# Mutating a nanobody against ribonuclease VapC

The binder, a nanobody, covers a largely helical surface of ribonuclease VapC from Actinomycetes, where greasy side chains lie between a basic stretch and an acidic one. All structures and binding changes here are computed by a model, and none is measured.

Target sequence: MTYLLDTNVLSETRKRNADPGVREWMSGTPLTAVHLSALTIGEVGRGITKVRTRGDGRQADVFAEWLDNVVETYADRIAPVTVDVARAWADQDLATRGSAVDQLIAATAKVHGWTVITRNTKDFEHTGVAVINPFTG

Starting nanobody: QVQLQESGGGLVQAGGSLRLSCAVSGISISSSFGYWYRQAPGKQRELVAIIFDFGGTQYADSAKGRFTISRDNTKNTVYLQMDNLKPEDTAVYYCNANLRGRKYWGQGTQVTVSS

Predicted complex (target, then binder):
């Protein structure tokens, strides 16, 4: 079983008091089974930019260091947005909810046959991908 | 200056256990990920286990259920407990930390598992 984390699940993993279900799911899941989208790296990076722009440079540096560790950890398992992904995105049911990033994450998972790990399962309805919500709260 | 020092390797019979230690100086491990890699002769170095800055863990499939990564923030040390060892676990084991865009490696500790 191979998985693709959405941005919210990844962001949860950096918290000192992360949701117990997310923590247990991560500990119980093999390293090689877990993938990220390049778009998720970008979304987290934009969040760091927002923190820095509001003048919280020390906190932004802490988040940037965390993101560097994430990129190192998942190096060969960060999926790009390819032409095949873009075509799968174009073919999605127009009833699909969620942001463009959520839609592209679903398209990435569709192309590879991966299961999306997300808190917001409704955002992936009508995408045709398998979805798991690891959160307990 | 950041330094990592592995210890705890050695020769062990199949089915046995070893506990590796990685003593870290120059940075606090509580704010960084801890990593264990291994490299068998003639093979590429492979990631074995990660401990995240919040304390969560992940493992390579070959290690899951047999190995446990942990840390002691008061001793600034990362550990790898290896149980039910197999000859295919024979390798040099390295700890690693990545901080401020730089990777820090220890010298490695040899683990040899005899059948």
């Amino acid at each position: 079983m191979t998985y693709l984390l959405d941005t919210n699940v990844l962001s949860e993993t950096r918290k000192r008091n992360a949701d117990p279900g997310v923590r247990e799911w991560m500990s119980g899941t093999p390293l090689t089974a877990v993938h990220l989208s390049a778009l998720t790296i970008g979304e987290v990076g934009r969040g760091i930019t927002k923190v820095r722009t509001r003048g919280d440079g020390r906190q932004a540096d802490v988040f940037a260091e965390w993101l560097d560790n994430v990129v190192e950890t998942y190096a060969d398992r960060i999926a790009p947005v390819t032409v095949d992904v873009a075509r799968a995105w174009a073919d999605q049911d127009l009833a699909t909810r969620g942001s463009a990033v959520d839609q592209l994450i679903a398209a990435t998972a569709k192309v590879h046959g991966w299961t999306v790990i997300t808190r917001n399962t409704k955002d992936f309805e009508h995408t045709g991908v398998a979805v798991i919500n690891p959160f307990t709260g | 200056q950041v330094q990592l020092q592995e210890s705890g390797g050695g020769l062990v019979q199949a089915g046995g256990s070893l506990r590796l230690s990685c003593a870290v100086s120059g940075i606090s491990i509580s704010s960084s990920f801890g990593y264990w890699y291994r490299q068998a002769p003639g093979k590429q170095r492979e990631l074995v286990a990660i401990i995240f800055d919040f304390g969560g863990t992940q493992y390579a499939d070959s290690a899951k259920g047999r190995f446990t990564i942990s840390r002691d923030n008061t001793k600034n040390t990362v550990y790898l407990q290896m149980d039910n060892l197999k000859p295919e676990d024979t390798a040099v084991y390295y700890c690693n930390a990545n901080l401020r865009g730089r990777k820090y490696w220890g010298q490695g500790t040899q683990v040899t598992v005899s059948s």

Residues are numbered sequentially along each chain, not by an antibody scheme. Mutations are always in the binder, and each variant is compared with the parent sequence, the best design up to that point.

## Y35V, R100G and K103D

Does this trio hurt or help? It is predicted to hurt. In the parent, Tyr35 of CDR1 hydrogen-bonds to the target's Asn69 and Thr73, while in CDR3 the Arg100 backbone bonds to target Glu65 and Lys103 pairs with target Glu72. The variant has no reliable pose, though losing a hydroxyl and putting an acid near Glu72 are plausible costs.

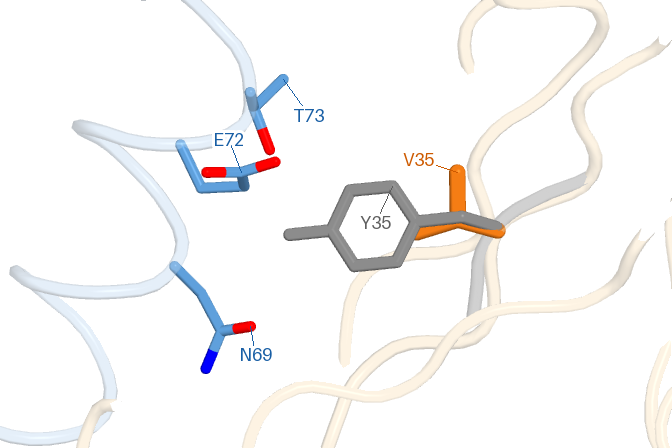
Y35V, laid onto the parent's pose, near target Asn69, Glu72 and Thr73, with the old side chain gray, the new one orange and target residues blue. In every panel, a dashed line is a polar contact in that particular model; the text counts only contacts that most of the models share.

## S32R

Should we worry that S32R might wreck binding? No, it is predicted to enhance it greatly. Ser32 in CDR1 has no lasting contact, whereas arginine reaches the target's Glu65 and forms a salt bridge. That charge pairing probably drives the gain, although neighboring contacts also rearrange. S32R joins the parent sequence.

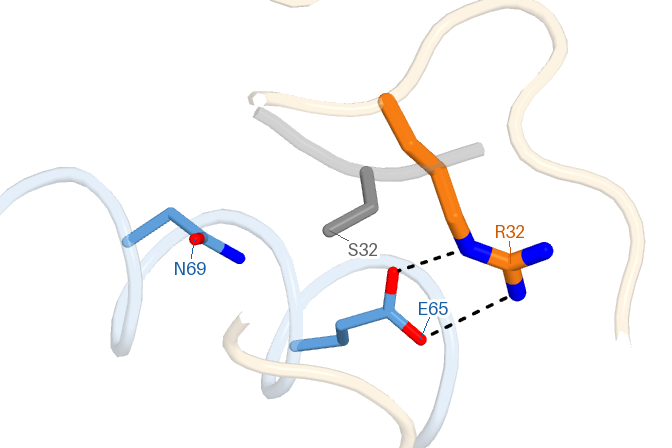
S32R with target Glu65 and Asn69.

## F52Q

If built, would F52Q beat the parent? Probably not; they are expected to be even. Phe52 in CDR2 rests against the target's Thr73, while glutamine hydrogen-bonds to its Thr13 and Trp66. The pose shifts, and the binder's Tyr35 and Tyr37 lose touch with target Glu72, so gains and losses may cancel. The parent stays.

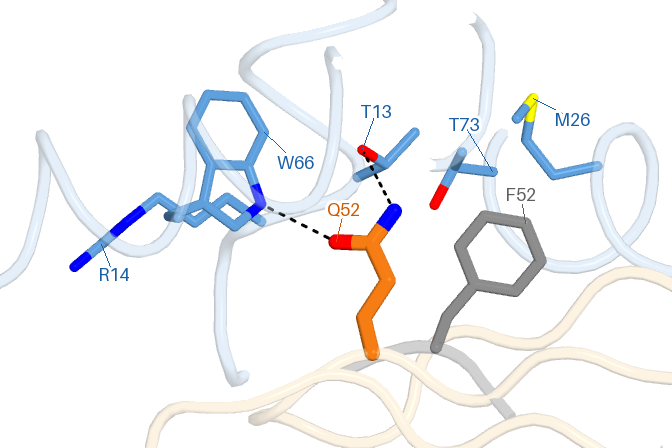
F52Q with target Thr13, Arg14, Met26, Trp66 and Thr73.

## N98R

Is N98R a help or a hindrance? The model predicts a large loss of binding. Asn98 in CDR3 fits against the target's Asn69 and hydrogen-bonds to it and to the Asp68 backbone. Arginine may be hard to accommodate in this parent, but without a dependable pose that remains a guess.

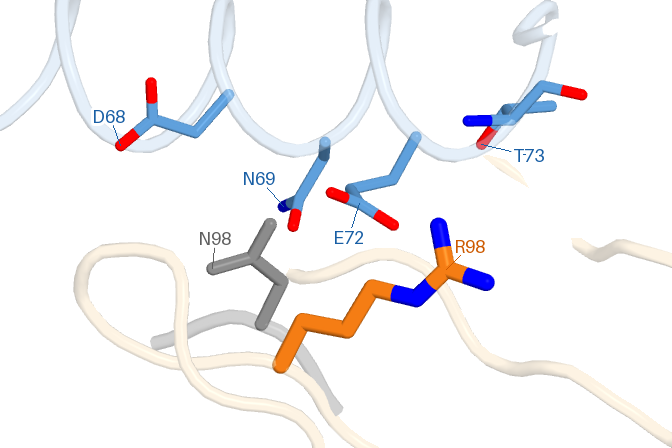
N98R with target Asp68, Asn69, Glu72 and Thr73.

## F33R, F52Y and L99R

Is there reason to fear these mutations? Yes, binding is predicted to worsen sharply. The binder's Phe33 lies against target Trp66 and Asn69, Phe52 meets target Thr73, and Leu99 only grazes target Glu65. No convincing pose emerges. Burying a charge beside Trp66 could be costly, but the mutations cannot be separated.

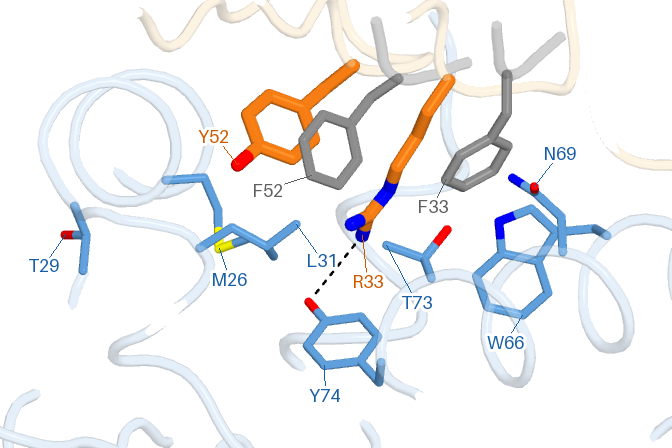
F33R and F52Y with target residues including Met26, Trp66, Asn69 and Thr73.

## G56V and N98R

Would this pair outdo the parent? Most likely, yes, by a wide predicted margin. Gly56 in CDR2 hardly reaches the target's Ser27, whereas valine nestles against its Thr13, Arg23 and Met26. The binder's Arg98 trades the asparagine's hydrogen bonds for a salt bridge to target Glu72.

Since N98R alone fares badly, the valine's added packing may support an arrangement that accommodates arginine, though G56V is never tested alone. Both mutations carry forward.

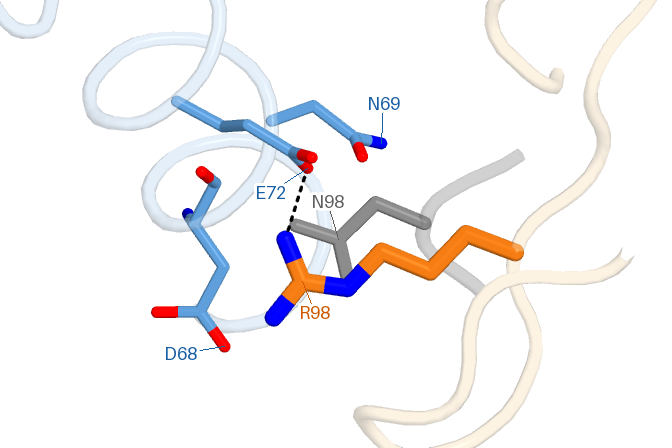
N98R with target Asp68, Asn69 and Glu72.

## G101R

Does G101R hurt or help? Neither, according to the model. Gly101 in CDR3 makes no steady contact, and arginine adds a salt bridge to the target's Asp68. An exposed ion pair may barely repay the cost of shedding water and restraining a long side chain. The parent is unchanged.

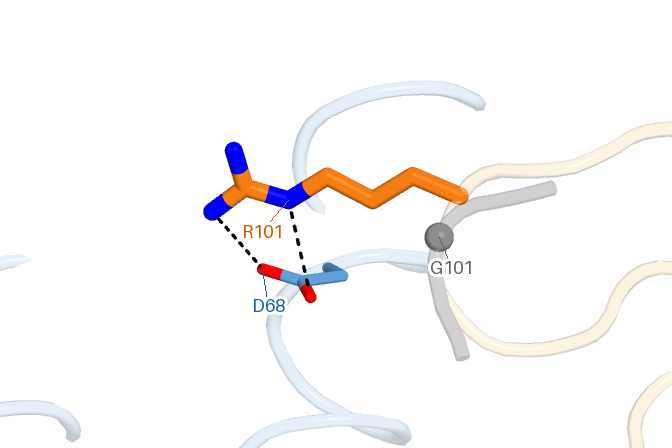
G101R with target Asp68.

## F52Q, G101R and K103N

Might these three spoil binding? No, they seem to leave predicted binding alone. The binder's Gln52 hydrogen-bonds to target Thr13, which phenylalanine had leaned on, and Arg101 pairs with target Asp68. Asn103 keeps a hydrogen bond to target Glu72 in place of lysine's salt bridge, while the binder's Arg32 loses its bridge to target Glu65. These exchanges appear to balance, and none is kept.

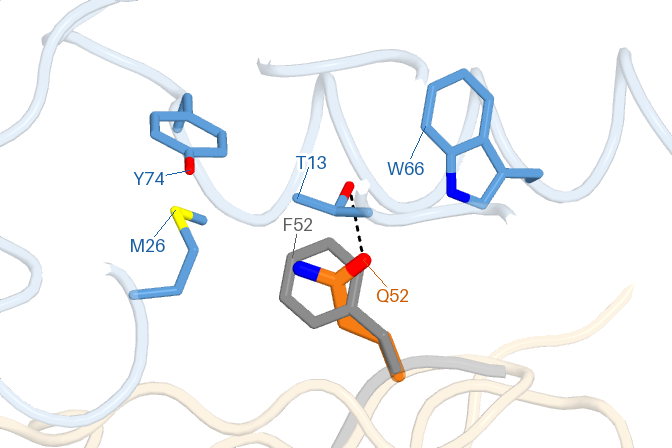
F52Q with target Thr13, Met26, Trp66 and Tyr74.

## Y35V

Would Y35V by itself beat the parent? Probably not; it is predicted to fall short. The binder's Tyr35 now only brushes target Asn69 and Thr73, and valine has no stable contact at all. Even a lightly touching ring may fill space that a short side chain leaves empty.

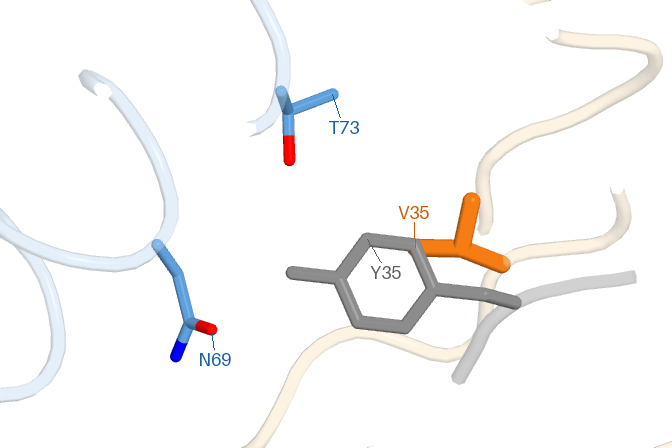
Y35V with target Asn69 and Thr73.

## F54G, Q58R and K103R

Do these mutations strengthen or weaken binding? They are predicted to weaken it greatly. Phe54 in CDR2 lies along the target's Arg14, Lys15 and Arg16, which glycine scarcely reaches. At binder position 58, arginine still meets target Met26 and Leu31, but swaps glutamine's hydrogen bond to Tyr74 for one to the Pro30 backbone and approaches the target's like-charged Arg77. The binder's Arg103 preserves the Glu72 bridge, so lost packing and repulsion are the likelier causes.

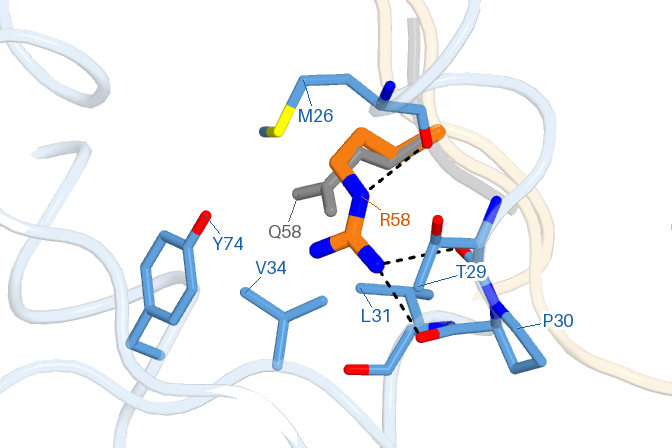
Q58R with target residues including Met26, Pro30, Leu31, Val34 and Tyr74.

## S28T, D53P and G101R

Should this combination worry us? No, it is expected to enhance binding. Asp53 in CDR2 only skims the target's Thr13, Arg14 and Trp66, whereas proline settles against Trp66 and may stiffen the loop. The binder's Arg101 again pairs with target Asp68, and position 28 has no steady contact as serine or threonine. G101R alone is neutral, which makes proline a plausible but unproven contributor. All three enter the parent sequence.

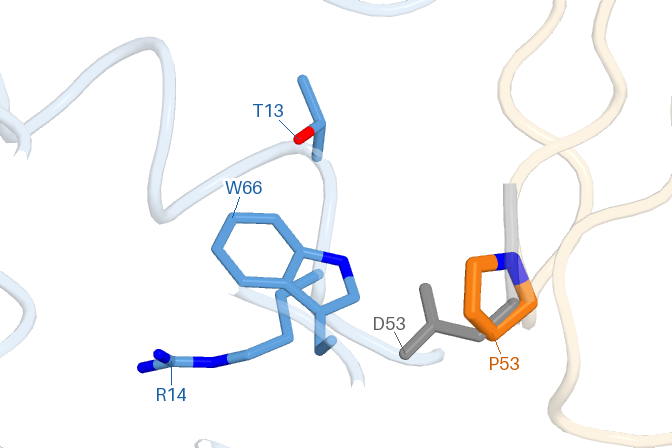
D53P with target Thr13, Arg14 and Trp66.

## Y59L

If made, would Y59L bind better than the parent? Probably not; the prediction is weaker binding. Leucine keeps the backbone hydrogen bond between this CDR2 position and the target's Leu31, but loses tyrosine's contact with target Ser27. The ring therefore seems to add something beyond the backbone pairing.

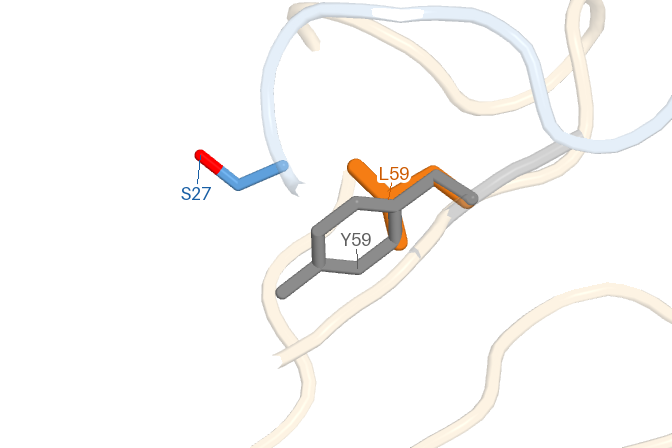
Y59L with target Ser27.

## T57G and L99T

Does this pair hurt or help? It hurts badly in the model. Thr57 in CDR2 forms a backbone-to-backbone hydrogen bond with the target's Ser27. Glycine loses it, and the binder's Phe54 leaves target Lys15 and Arg16. Binder position 99 only grazes target Glu65 either way, so a loosened CDR2 is the more likely explanation.

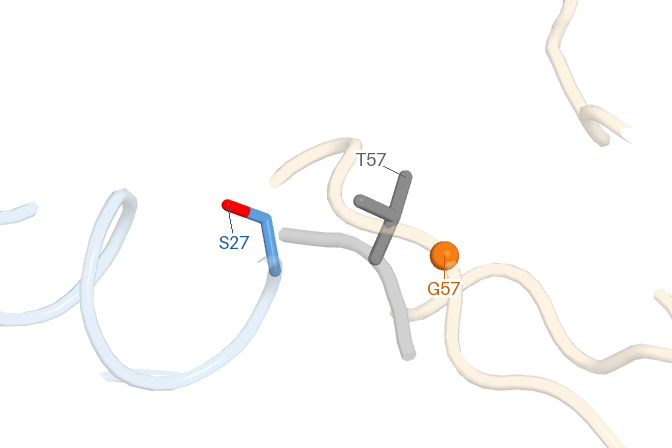
T57G with target Ser27.

## F33L, Y35E and Y59Q

Could these mutations wreck binding? Yes, a steep drop is predicted. The binder's Leu33 touches target Asn69, Val70 and Thr73 but gives up phenylalanine's contact with Trp66. Glu35 keeps tyrosine's hydrogen bond to target Thr73, loses the one to Asn69, and brings negative charge to an acidic helix. Gln59 replaces ring contact with a hydrogen bond to the target's Ser27 backbone. Three aromatics go at once, so none can be singled out.

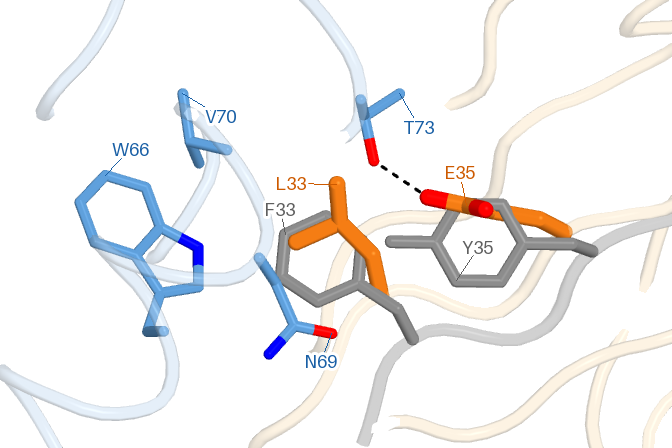
F33L and Y35E with target Trp66, Asn69, Val70 and Thr73.

## F52L and K103I

Would this variant surpass the parent? Probably not; it is expected to bind less well. The binder's Leu52 touches target Thr13 much as phenylalanine does, but Ile103 abandons lysine's salt bridge to target Glu72. That missing polar contact is the visible loss, though leucine may also contribute.

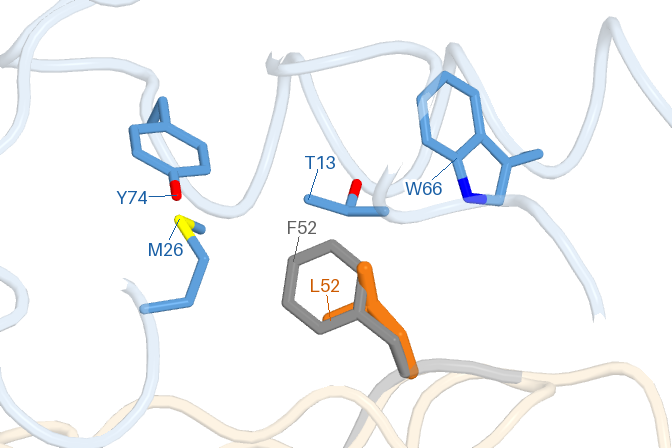
F52L with target Thr13, Met26, Trp66 and Tyr74.

## Y35R, F52L and F54Y

Is this set a help or a hindrance? It is predicted to hinder binding. The binder's Arg35 retains hydrogen bonds to target Asn69 and Thr73 and adds a salt bridge to Glu72. Leu52 still meets target Thr13, and Tyr54 keeps phenylalanine's contacts with target Lys15, Arg16 and Arg23. The binder's Ile50 trades target Leu31 for Thr73, but the contacts do not clearly explain the decline.

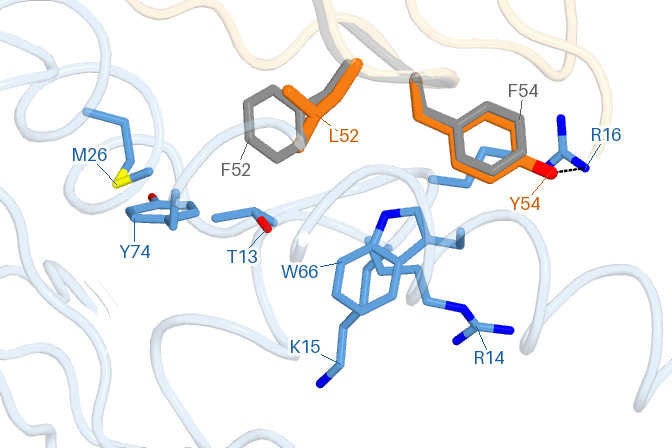
F54Y and F52L with target residues including Thr13, Lys15, Arg16 and Met26.

## F33V

Is F33V cause for concern? Yes, binding is predicted to suffer greatly. Valine still touches the target's Asn69 but no longer reaches Trp66, and the binder's Phe52 loses contact with target Thr13. This single mutation suggests that the large ring at position 33 anchors the surrounding interface.

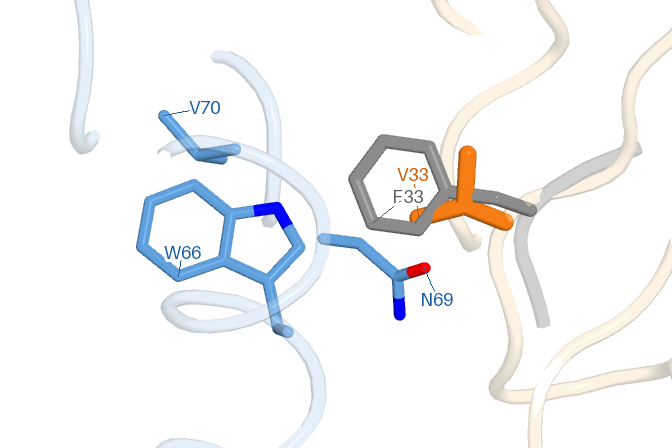
F33V with target Trp66, Asn69 and Val70.

## F52M and K103N

Would these mutations beat the parent? Probably not; the model puts them level. The binder's Met52 only brushes target Thr13 and Met26, loosening phenylalanine's contact with Thr13, while Asn103 replaces the salt bridge to target Glu72 with a hydrogen bond. Both positions appear to tolerate some change, and the parent stays.

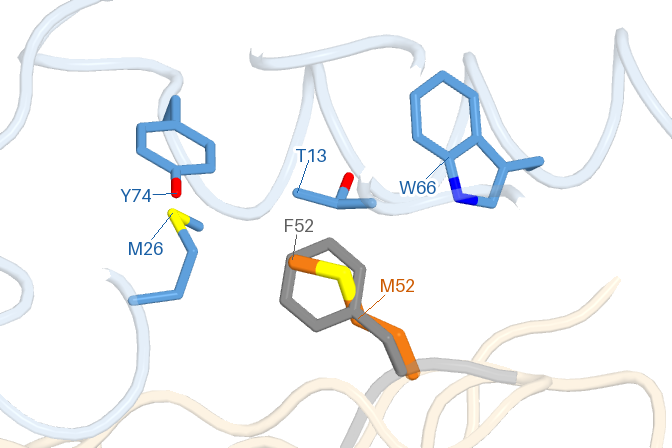
F52M with target Thr13, Met26, Trp66 and Tyr74.

## What this target wants from a binder

The best design carries S28T, S32R, D53P, G56V, N98R and G101R. It has a confidently modelled interface and is predicted to bind far better than the starting nanobody.

Final sequence: QVQLQESGGGLVQAGGSLRLSCAVSGITISSRFGYWYRQAPGKQRELVAIIFPFGVTQYADSAKGRFTISRDNTKNTVYLQMDNLKPEDTAVYYCNARLRRRKYWGQGTQVTVSS

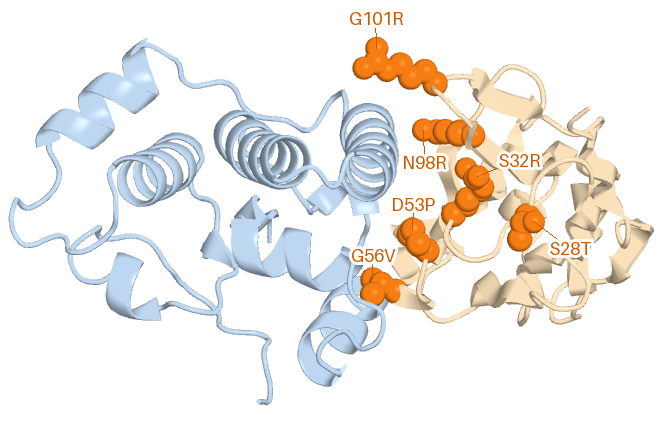
The final complex, with the target pale blue, the binder pale orange and side chains that differ from the start as orange spheres.

Along the target's acidic helix, the predictions favor positive binder side chains: Arg32 facing Glu65, and Arg98 and Lys103 facing Glu72. Arg98 succeeds only alongside Val56, position 103 can apparently manage with a neutral hydrogen-bond donor, and Arg101 adds little by itself.

They also favor aromatic rings at binder position 33 against target Trp66, at 35 near Asn69 and Thr73, at 59 beside Ser27, and probably at 54 along Lys15 and Arg16. Compact nonpolar Pro53 and Val56 fill out CDR2, whose Thr57 and Tyr59 pair with the target's backbone. Position 52 is more forgiving, accepting glutamine or methionine.

The predictions argue against shrinking the rings at 33, 35 and 59. Less certainly, because these mutations come in groups, they disfavor glycine at 54 or 57, acids facing the acidic helix, a greasy residue at 103, and positive charge near the target's Arg77.